# Building a better nanobody against ClpS, one mutation at a time

The target is the ATP-dependent Clp protease adapter protein ClpS from Actinomycetota, possibly just one domain of it. ClpS is a small adapter that delivers certain proteins to the Clp protease for degradation.

Target (ClpS): MRKVPMLEEQVETIPAASEFASQIWATVVWNDPINLMDYVQAVFQRHFGFSQARAHELMLQVHLTGRALVSKGPKERMEADVLAMHGYGLRSTLEPVTEVGE

The binder is a nanobody, a single antibody domain that usually grips its target through three loops, CDR1 to CDR3. Residues are numbered sequentially along each chain as shown, not by an antibody scheme.

Starting nanobody: QVQLVESGGGLVQAGGTLKLSCAASGSISGIYIMAWYRQAPGKQRELVASISISGFTTYADSVKGRFTISKDNAENTLYLRMNSLKPEDTAVYYCKATVNRRLSSDAYWGQGTQVTVSS

Computed backbone of the complex, before any changes:
């Protein structure tokens, strides 16, 4: 009648975020030898609605370091953003956002 | 094209200050972005700081609050003022000039200047 208390005390092994709605994905834009900096900045402003300053900052991050995370969210929305970036002629990929230590 | 000459490196004690200079000459009217990179032995070259023609600046997290990038447009000279230097800042520091507005632009590099920070 006494069940082994393998109950909920060990429930912290389930990062609920990782299984259902909580896995966060990112749209990444990569450096490329074709597009102009001003064009890339304009795409970021138009598609994502960034301020001029933020879009400029992200464009420079792509240029100076090779890539930038330009959007984060549910996988399906990030897939749509990757496709939109491809439609603008940008190099873009999808990747999971992994939690890093504090 | 563009010639870049760095100066101002040297040996300094931890906590000290150095100011690096990078003089640009040649066909400089097309320079859009200038930057400092550094490379420590056995490590990849990394961005330290950048400044655009409009004055927008970026910094690596490891140097924020300690380093300041600036540019003298009349002298076509890029500066990096490095305060509170740490042994981890020891590297060859390179100046880079981006001469067009393509995302992955052709760039000119200086020969580098050694910075050595001793404890």
């Amino acid at each position: 009648m006494r069940k082994v208390p393998m109950l909920e005390e060990q429930v912290e092994t389930i990062p609920a975020a990782s299984e259902f709605a909580s896995q966060i994905w990112a749209t990444v834009v990569w450096n490329d030898p074709i597009n102009l900096m001003d064009y890339v900045q304009a795409v970021f402003q138009r598609h994502f609605g960034f301020s001029q300053a933020r879009a400029h900052e992200l464009m420079l991050q792509v240029h100076l370091t090779g890539r930038a995370l330009v959007s984060k969210g549910p996988k399906e929305r990030m897939e749509a953003d990757v496709l939109a970036m491809h439609g603008y002629g940008l190099r873009s990929t999808l990747e999971p956002v992994t939690e890093v230590g504090e | 094209q563009v010639q870049l000459v760095e100066s101002g490196g040297g040996l300094v004690q931890a906590g000290g200050t150095l100011k690096l200079s990078c003089a640009a000459s040649g066909s400089i009217s097309g320079i859009y972005i200038m930057a400092w990179y550094r490379q420590a032995p056995g490590k990849q070259r990394e961005l330290v700081a950048s400044i655009s023609i409009s004055g927008f600046t970026t910094y690596a997290d490891s140097v924020k609050g300690r380093f300041t990038i600036s540019k003298d447009n009349a002298e076509n000279t890029l500066y990096l003022r490095m305060n509170s230097l740490k042994p981890e800042d020891t590297a060859v520091y390179y100046c880079k000039a981006t001469v067009n507005r393509r995302l992955s632009s052709d760039a000119y590099w200086g020969q580098g200047t050694q910075v050595t920070v001793s404890s």

The site on ClpS has two parts. One is a polar loop, N31 to L36, running into a helix that starts around M37 and D38. The other is a helical face with Q52, A53, H56, E57, M59, L60, V62, H63 and L64. It is therefore a mix of greasy patches, histidines and a loop rich in polar groups. In the starting pose, CDR3 of the nanobody lay along the loop and between the two parts, while CDR2 faced H56 and L60.

Everything here, poses and binding effects alike, is a reasonable guess from a structure prediction model; nothing was measured. Each step was compared with the best design so far, and only mutations that beat it were carried forward.

## 1. R102G + L103F

Both positions are in CDR3. R102 used its side chain to hydrogen-bond the backbone of the target's I34. L103 was buried against N31, V40, M59 and V62, and its backbone bonded to N35 and H63.

R102G + L103F vs. the best design so far (predicted binding): large advantage to the best design so far, which stayed as it was. The model could not place either new residue with confidence, so there were no contacts to compare. Glycine has no side chain and phenylalanine is bulkier than leucine, so either change could plausibly have hurt; this step can't separate them.

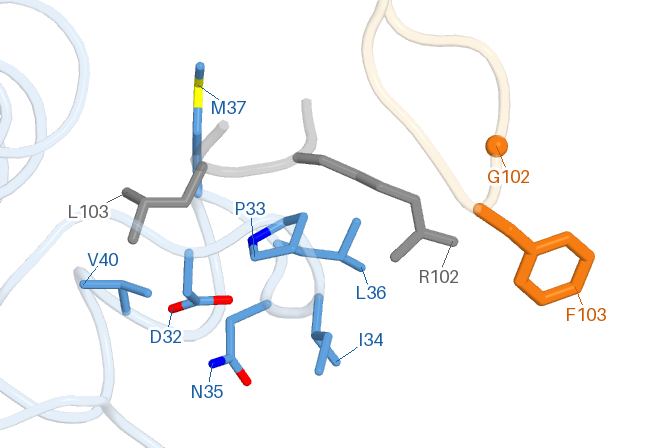
Close-up of R102G and L103F laid onto the earlier design's pose near target residues N31's neighbours D32 to M37 and V40, with old side chains gray, new ones orange and the target's residues blue. Each close-up shows one of several predicted models, with close polar atoms joined by dashes; the discussion ignores those that don't recur across predictions.

## 2. F56I + R102F

F56, in CDR2, lay against H56 and L60 of the target. R102 still held the backbone of I34.

Under the F56I + R102F variant, interaction with the target was predicted to be strongly disfavoured, so neither mutation was kept. I56 still touched the target's H56 but lost L60. F102 swapped its hydrogen bond for contact with L36, and the nanobody's S52 gained a hydrogen bond to H56. One likely factor is that isoleucine is smaller than phenylalanine and covers less of the helix, but the two changes came together and can't be ranked.

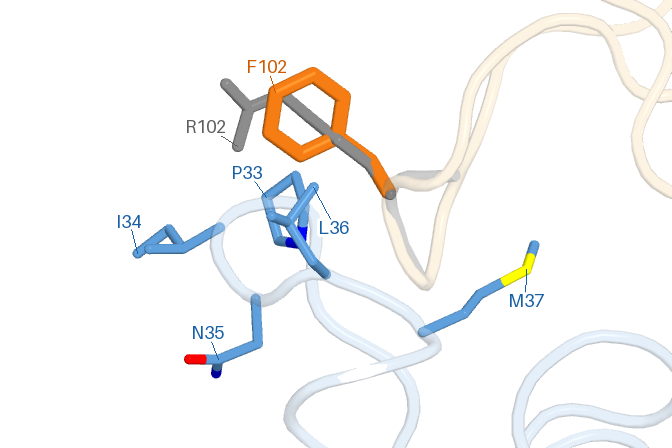
Close-up of R102F with target residues P33, I34, N35, L36 and M37.

## 3. S104D

S104 sat in CDR3 beside the polar loop. Its backbone bonded to N31 and D32, and the residue rested on D32 and P33.

For the S104D variant, predicted binding to the target probably improves, so D104 became part of the best design so far. The backbone bonds survived, and the aspartate side chain added a hydrogen bond to N31 as well as contact with it. The likely reason is size plus polarity: aspartate is larger than serine and still polar, which suits a neighbour like asparagine.

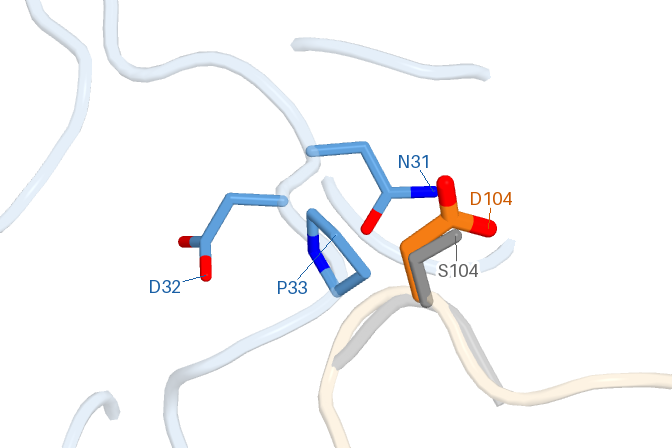
Close-up of S104D with target residues N31, D32 and P33.

## 4. L103V + D104L

L103 still filled the pocket formed by N31, V40, M59 and V62. D104 was the residue just gained, bonded to N31 and D32.

L103V + D104L vs. the best design so far (predicted binding): large advantage to the best design so far. V103 kept its backbone bonds and touched D32 and H63, but no longer reached M59. L104 stayed against the loop without the side-chain bond to N31, and R102 lost its bond to I34. Leucine can't replace aspartate's polar interaction, which probably contributed, though the shorter valine next door may have cost just as much.

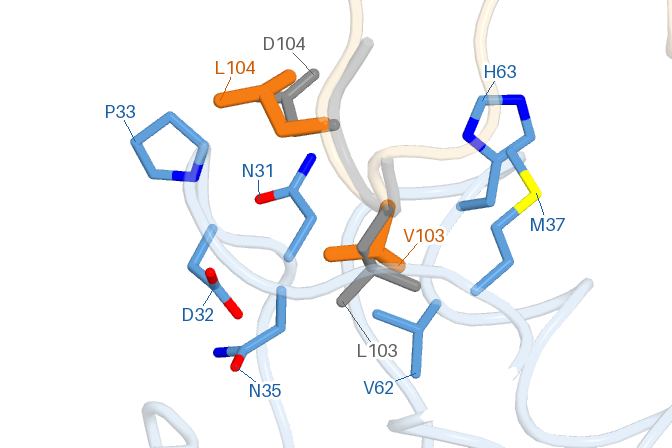
Close-up of L103V and D104L with target residues N31, D32, P33, N35, M37, V62 and H63.

## 5. R102K

This mutation tested R102 alone, with its side-chain hydrogen bond to the backbone of I34.

Under the R102K variant, interaction with the target was predicted to be essentially unaffected, and the best design so far kept its arginine. K102 lost the bond and made only light contact with P33, N35, L36, M37 and H63. That suggests the bond to I34 was not decisive by itself. Lysine does preserve the positive charge, which may be why the swap was tolerated.

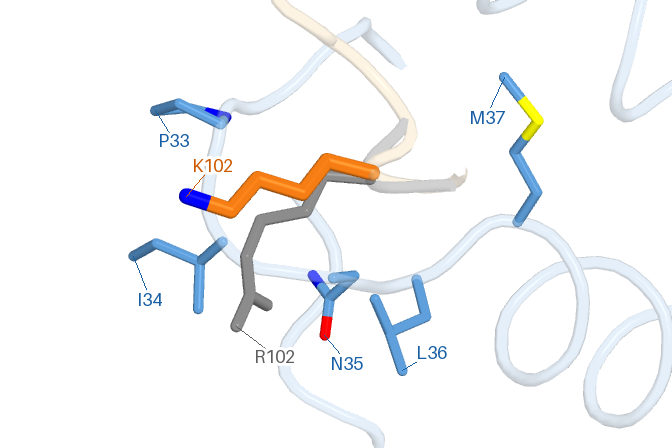
Close-up of R102K with target residues P33, I34, N35, L36 and M37.

## 6. L103F

Here L103 was changed by itself. It still sat among N31, V40, M59 and V62, with backbone bonds to N35 and H63.

For the L103F variant, predicted binding to the target probably deteriorates, and by a wide margin. L103 stayed. The model again had no reliable placement for F103. The simplest inference is size: the phenylalanine ring is bulkier than leucine in a spot that is already enclosed.

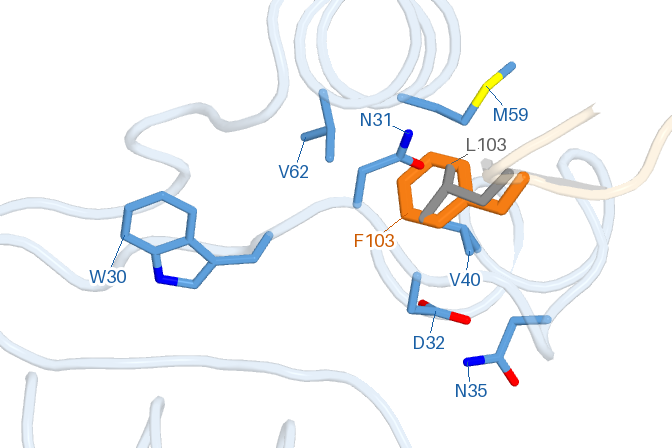
Close-up of L103F with target residues W30, N31, D32, N35, V40, M59 and V62.

## 7. T58Y + K96V

T58, in CDR2, only grazed L64. K96, at the start of CDR3, was equally marginal beside H63.

T58Y + K96V vs. the best design so far (predicted binding): large advantage to the variant, and both mutations were carried forward. The whole pose shifted. Y58 now lay against H56, while V96 lightly touched L64. Elsewhere, Y32 gained a hydrogen bond to D38, L47 moved from L64 to E57, Y37 exchanged its bond to L64's backbone for side-chain packing, and I33 let go of M37. Tyrosine's larger aromatic side chain probably helped it reach H56, but the credit has to be shared with K96V.

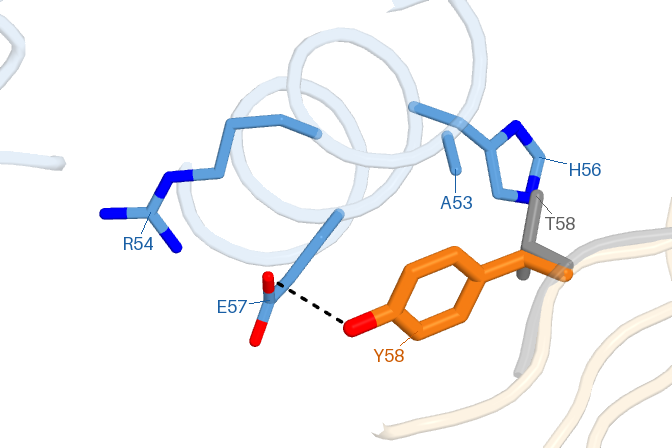
Close-up of T58Y, with the old binder laid onto the new pose, and target residues A53, R54, H56 and E57.

## 8. N100P

N100, in CDR3, had only slight contact with M37.

Under the N100P variant, interaction with the target was predicted to be strongly disfavoured, so N100 stayed. P100 brushed M37 just as N100 had, so the contacts don't explain the size of the loss. Proline is less polar than asparagine and restricts the backbone, and either may matter here.

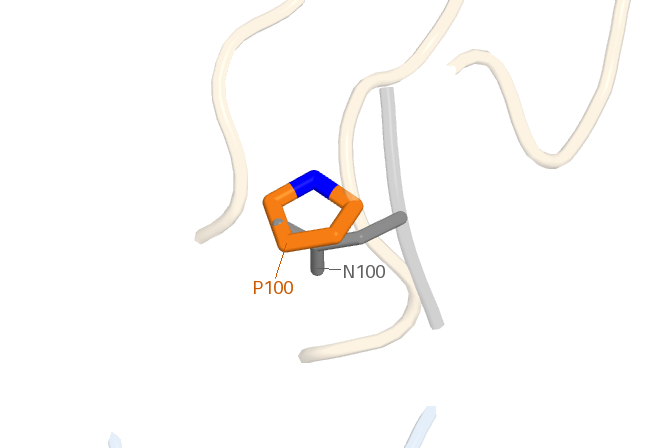
Close-up of N100P, where no target residue is close enough to be drawn.

## 9. R101T + L103V

R101 was joined to M37 backbone to backbone. L103 now touched H63 as well as N31, V40, M59 and V62.

For the R101T + L103V variant, predicted binding to the target probably deteriorates, again by a wide margin. Neither mutation was kept. T101 retained the M37 bond. V103 kept its backbone bonds and gained D32, but lost N31 and M59. V96 settled on L64, and R102 bonded to the backbone of P33. Valine's smaller side chain likely filled the pocket less well, though losing arginine's charge at 101 could also have counted.

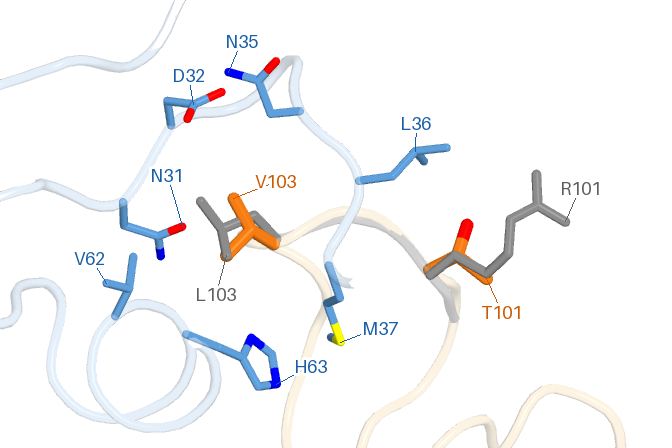
Close-up of R101T and L103V with target residues N31, D32, N35, L36, M37, V62 and H63.

## 10. A107L

A107, near the end of CDR3, sat lightly beside H63 and L64.

A107L vs. the best design so far (predicted binding): large advantage to the best design so far. L107 actually made firmer contact with L64. An extra greasy contact evidently wasn't enough, and the larger side chain may have been too big for the space.

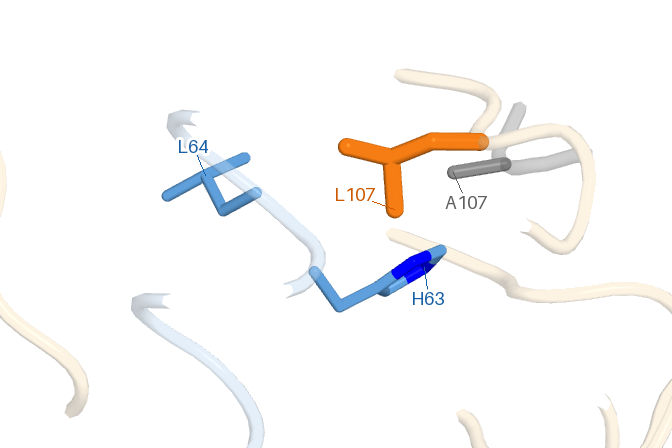
Close-up of A107L with target residues H63 and L64.

## 11. D106E

D106, also late in CDR3, was at most a faint neighbour of H63.

Under the D106E variant, interaction with the target was predicted to be about unaffected, and D106 stayed. E106 had no lasting contact with ClpS. The charge was the same and there was little contact to lose, which fits a tie.

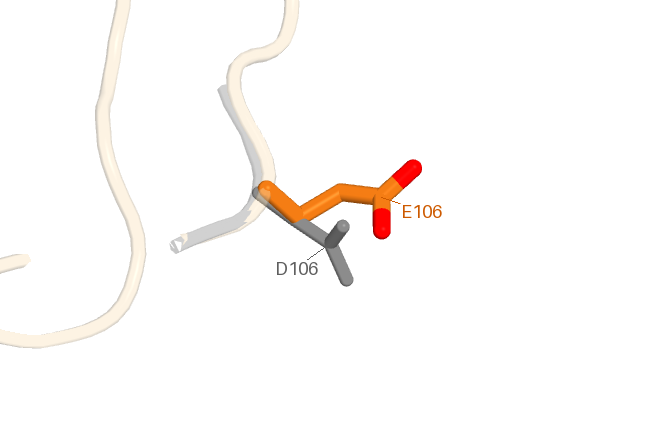
Close-up of D106E, where no target residue is close enough to be drawn.

## 12. S50V

S50, in CDR2, made a hydrogen bond to the target's H56.

For the S50V variant, predicted binding to the target probably deteriorates, and strongly. S50 was retained. V50 lay against L60 instead, and R101 picked up a salt bridge with D38, yet neither made up the difference. Valine can't hydrogen-bond through its side chain, so losing the polar link to H56 is the likely cause.

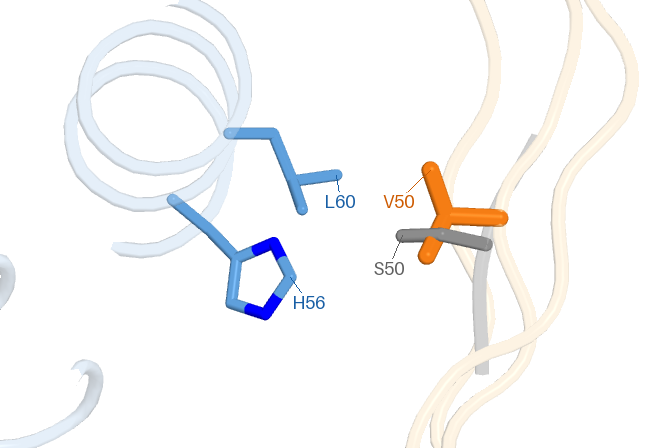
Close-up of S50V with target residues H56 and L60.

## 13. Y32F + L103F

Y32, in CDR1, rested on M37 and hydrogen-bonded D38. L103 was in its usual pocket.

Y32F + L103F vs. the best design so far (predicted binding): large advantage to the best design so far. F32 kept M37 but lost D38, as phenylalanine has no hydroxyl. F103 reproduced all of leucine's listed contacts, while D104 lost its backbone bond to N31. L103F had already done badly alone, so how much Y32F added is unknown.

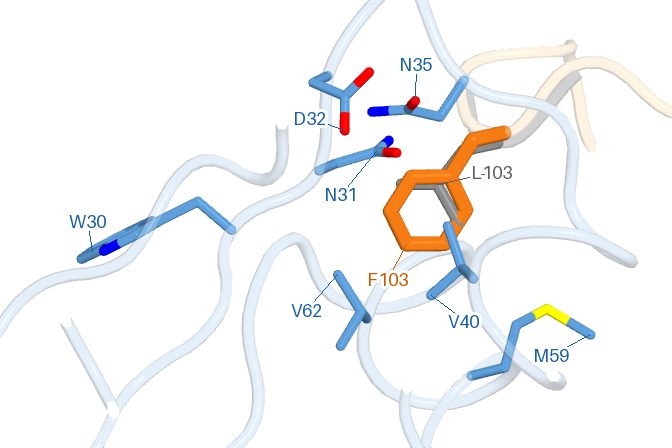
Close-up of L103F with target residues W30, N31, D32, N35, V40, M59 and V62.

## 14. D104N

By this point D104 held N31 through its backbone and rested on D32 and P33.

Under the D104N variant, interaction with the target was predicted to be favoured, so N104 replaced D104 in the best design so far. Its own contacts were unchanged, while T98 gained a hydrogen bond to H63. Asparagine is about the same size and still polar but carries no negative charge, which is plausibly more comfortable beside the target's D32.

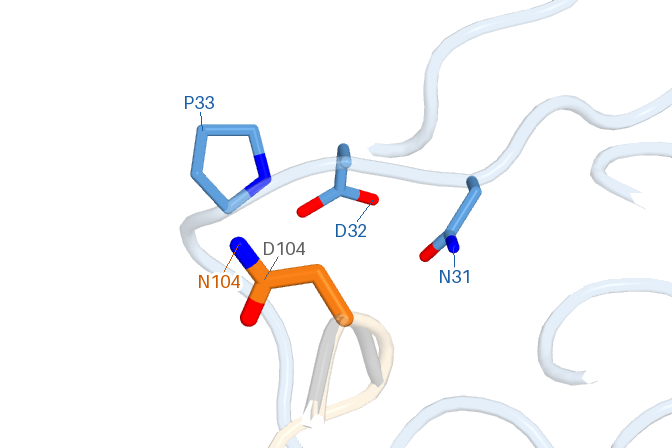
Close-up of D104N with target residues N31, D32 and P33.

## 15. Y32H + S50I

Y32 still paired with M37 and D38, and S50 with H56.

For the Y32H + S50I variant, predicted binding to the target probably deteriorates, by a wide margin. Both original residues stayed. H32 only skimmed M37 and lost D38. I50 covered H56 and L60 without the hydrogen bond. Around them, Y58 moved from H56 to E57, I33 reached L60, L47 left it, and T98 lost its bond to H63. Replacing polar serine with greasy isoleucine probably hurt, as with valine, but the share due to Y32H is unclear.

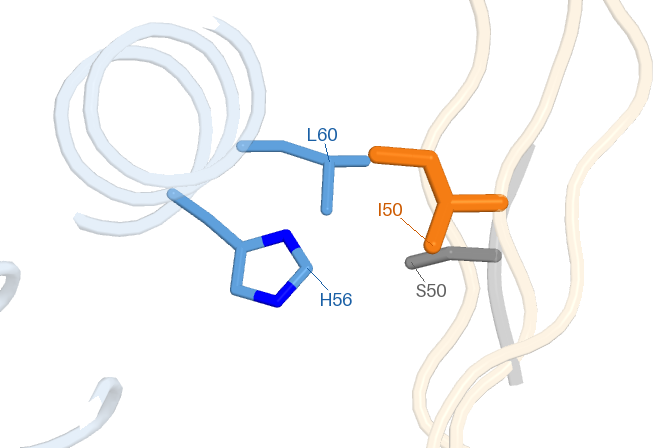
Close-up of S50I with target residues H56 and L60.

## 16. T98Q

T98, in CDR3, nestled against M37 and H63 and hydrogen-bonded H63.

T98Q vs. the best design so far (predicted binding): large advantage to the best design so far. Q98 kept all those contacts, but its neighbours changed. L103 lost M59 and its backbone bond to H63 while touching D32 and H63; N104 bonded to N31 through its side chain but left P33. Glutamine is longer than threonine, so it may have crowded L103 out of place.

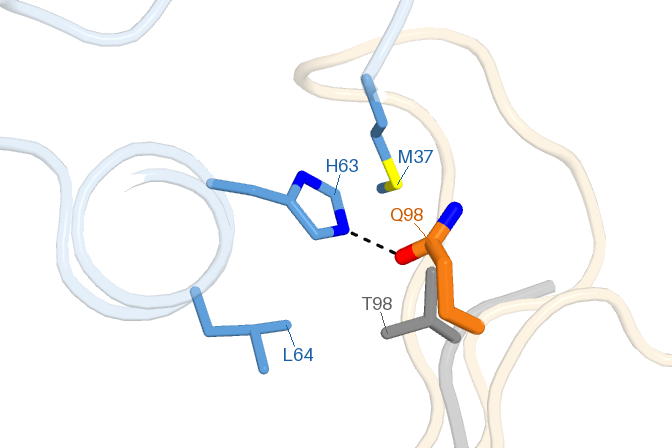
Close-up of T98Q with target residues M37, H63 and L64.

## 17. Y58H

Y58, introduced earlier, lay against A53 and H56.

Under the Y58H variant, interaction with the target was predicted to be roughly unaffected, and Y58 stayed. H58 kept H56 and exchanged A53 for Q52. Both side chains are aromatic, which probably explains why either would do.

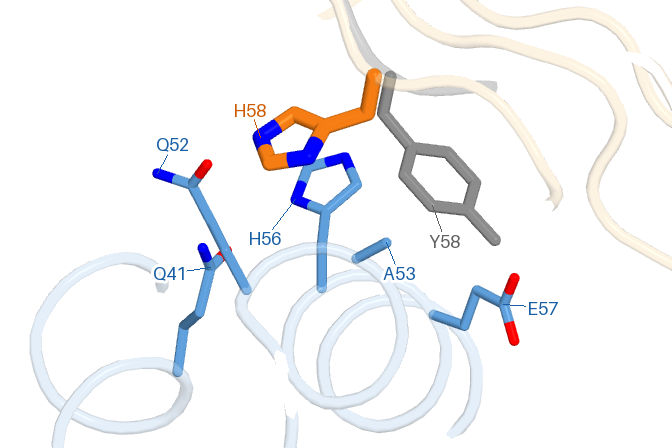
Close-up of Y58H with target residues Q41, Q52, A53, H56 and E57.

## 18. N100F

N100 was still only a light neighbour of M37.

For the N100F variant, predicted binding to the target probably deteriorates, plainly though not drastically. N100 stayed. F100 touched M37 no more than before, and L103 gained H63, so the contacts don't account for the loss. Swapping a polar residue for a large greasy one may simply not suit this spot.

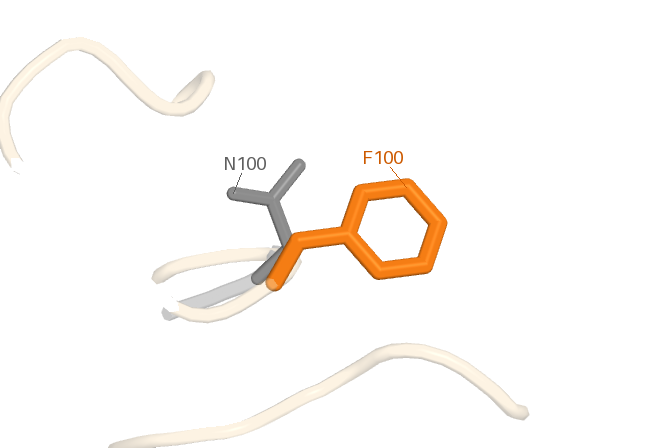
Close-up of N100F, where no target residue is close enough to be drawn.

## The overall best design

The best design overall was the one reached with D104N. It differs from the start by T58Y, K96V and S104N, and its predicted binding is far better than the starting nanobody's.

Final nanobody: QVQLVESGGGLVQAGGTLKLSCAASGSISGIYIMAWYRQAPGKQRELVASISISGFTYYADSVKGRFTISKDNAENTLYLRMNSLKPEDTAVYYCVATVNRRLNSDAYWGQGTQVTVSS

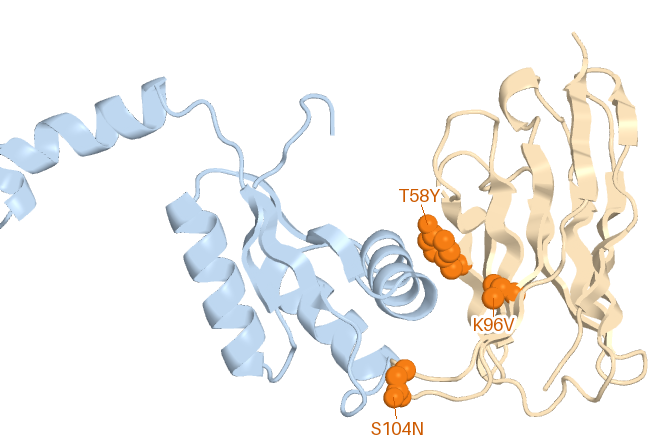
The whole final complex, with ClpS in pale blue, the nanobody in pale orange and the side chains that differ from the start as orange spheres.

## What this target wants from a binder

The predictions favor a medium-sized greasy residue at 103, between the N31 loop and the helix carrying M59 and V62. Leucine fits. Phenylalanine lost badly even alone; valine also lost, though only ever tested with a second mutation.

Next to it, position 104 wants a compact polar side chain against N31, D32 and P33. Asparagine was predicted better than aspartate, and aspartate better than serine. Leucine failed there, but alongside L103V.

Facing H56, the predictions favor a small polar residue at 50 and an aromatic one at 58, where tyrosine and histidine tied. Greasy replacements for S50 are best avoided. V96, near L64, arrived with Y58, so its own value is unproven.

T98 should stay short and polar beside H63, and A107 small. Y32 looks useful for M37 and D38, but its replacements were only tested in pairs. N100 is worth leaving alone, even though its contacts don't say why. R102 can become lysine and D106 glutamate at little predicted cost. The broader lesson is that an added greasy contact, as with A107L or S50V, doesn't guarantee better predicted binding: size and polarity have to suit the spot.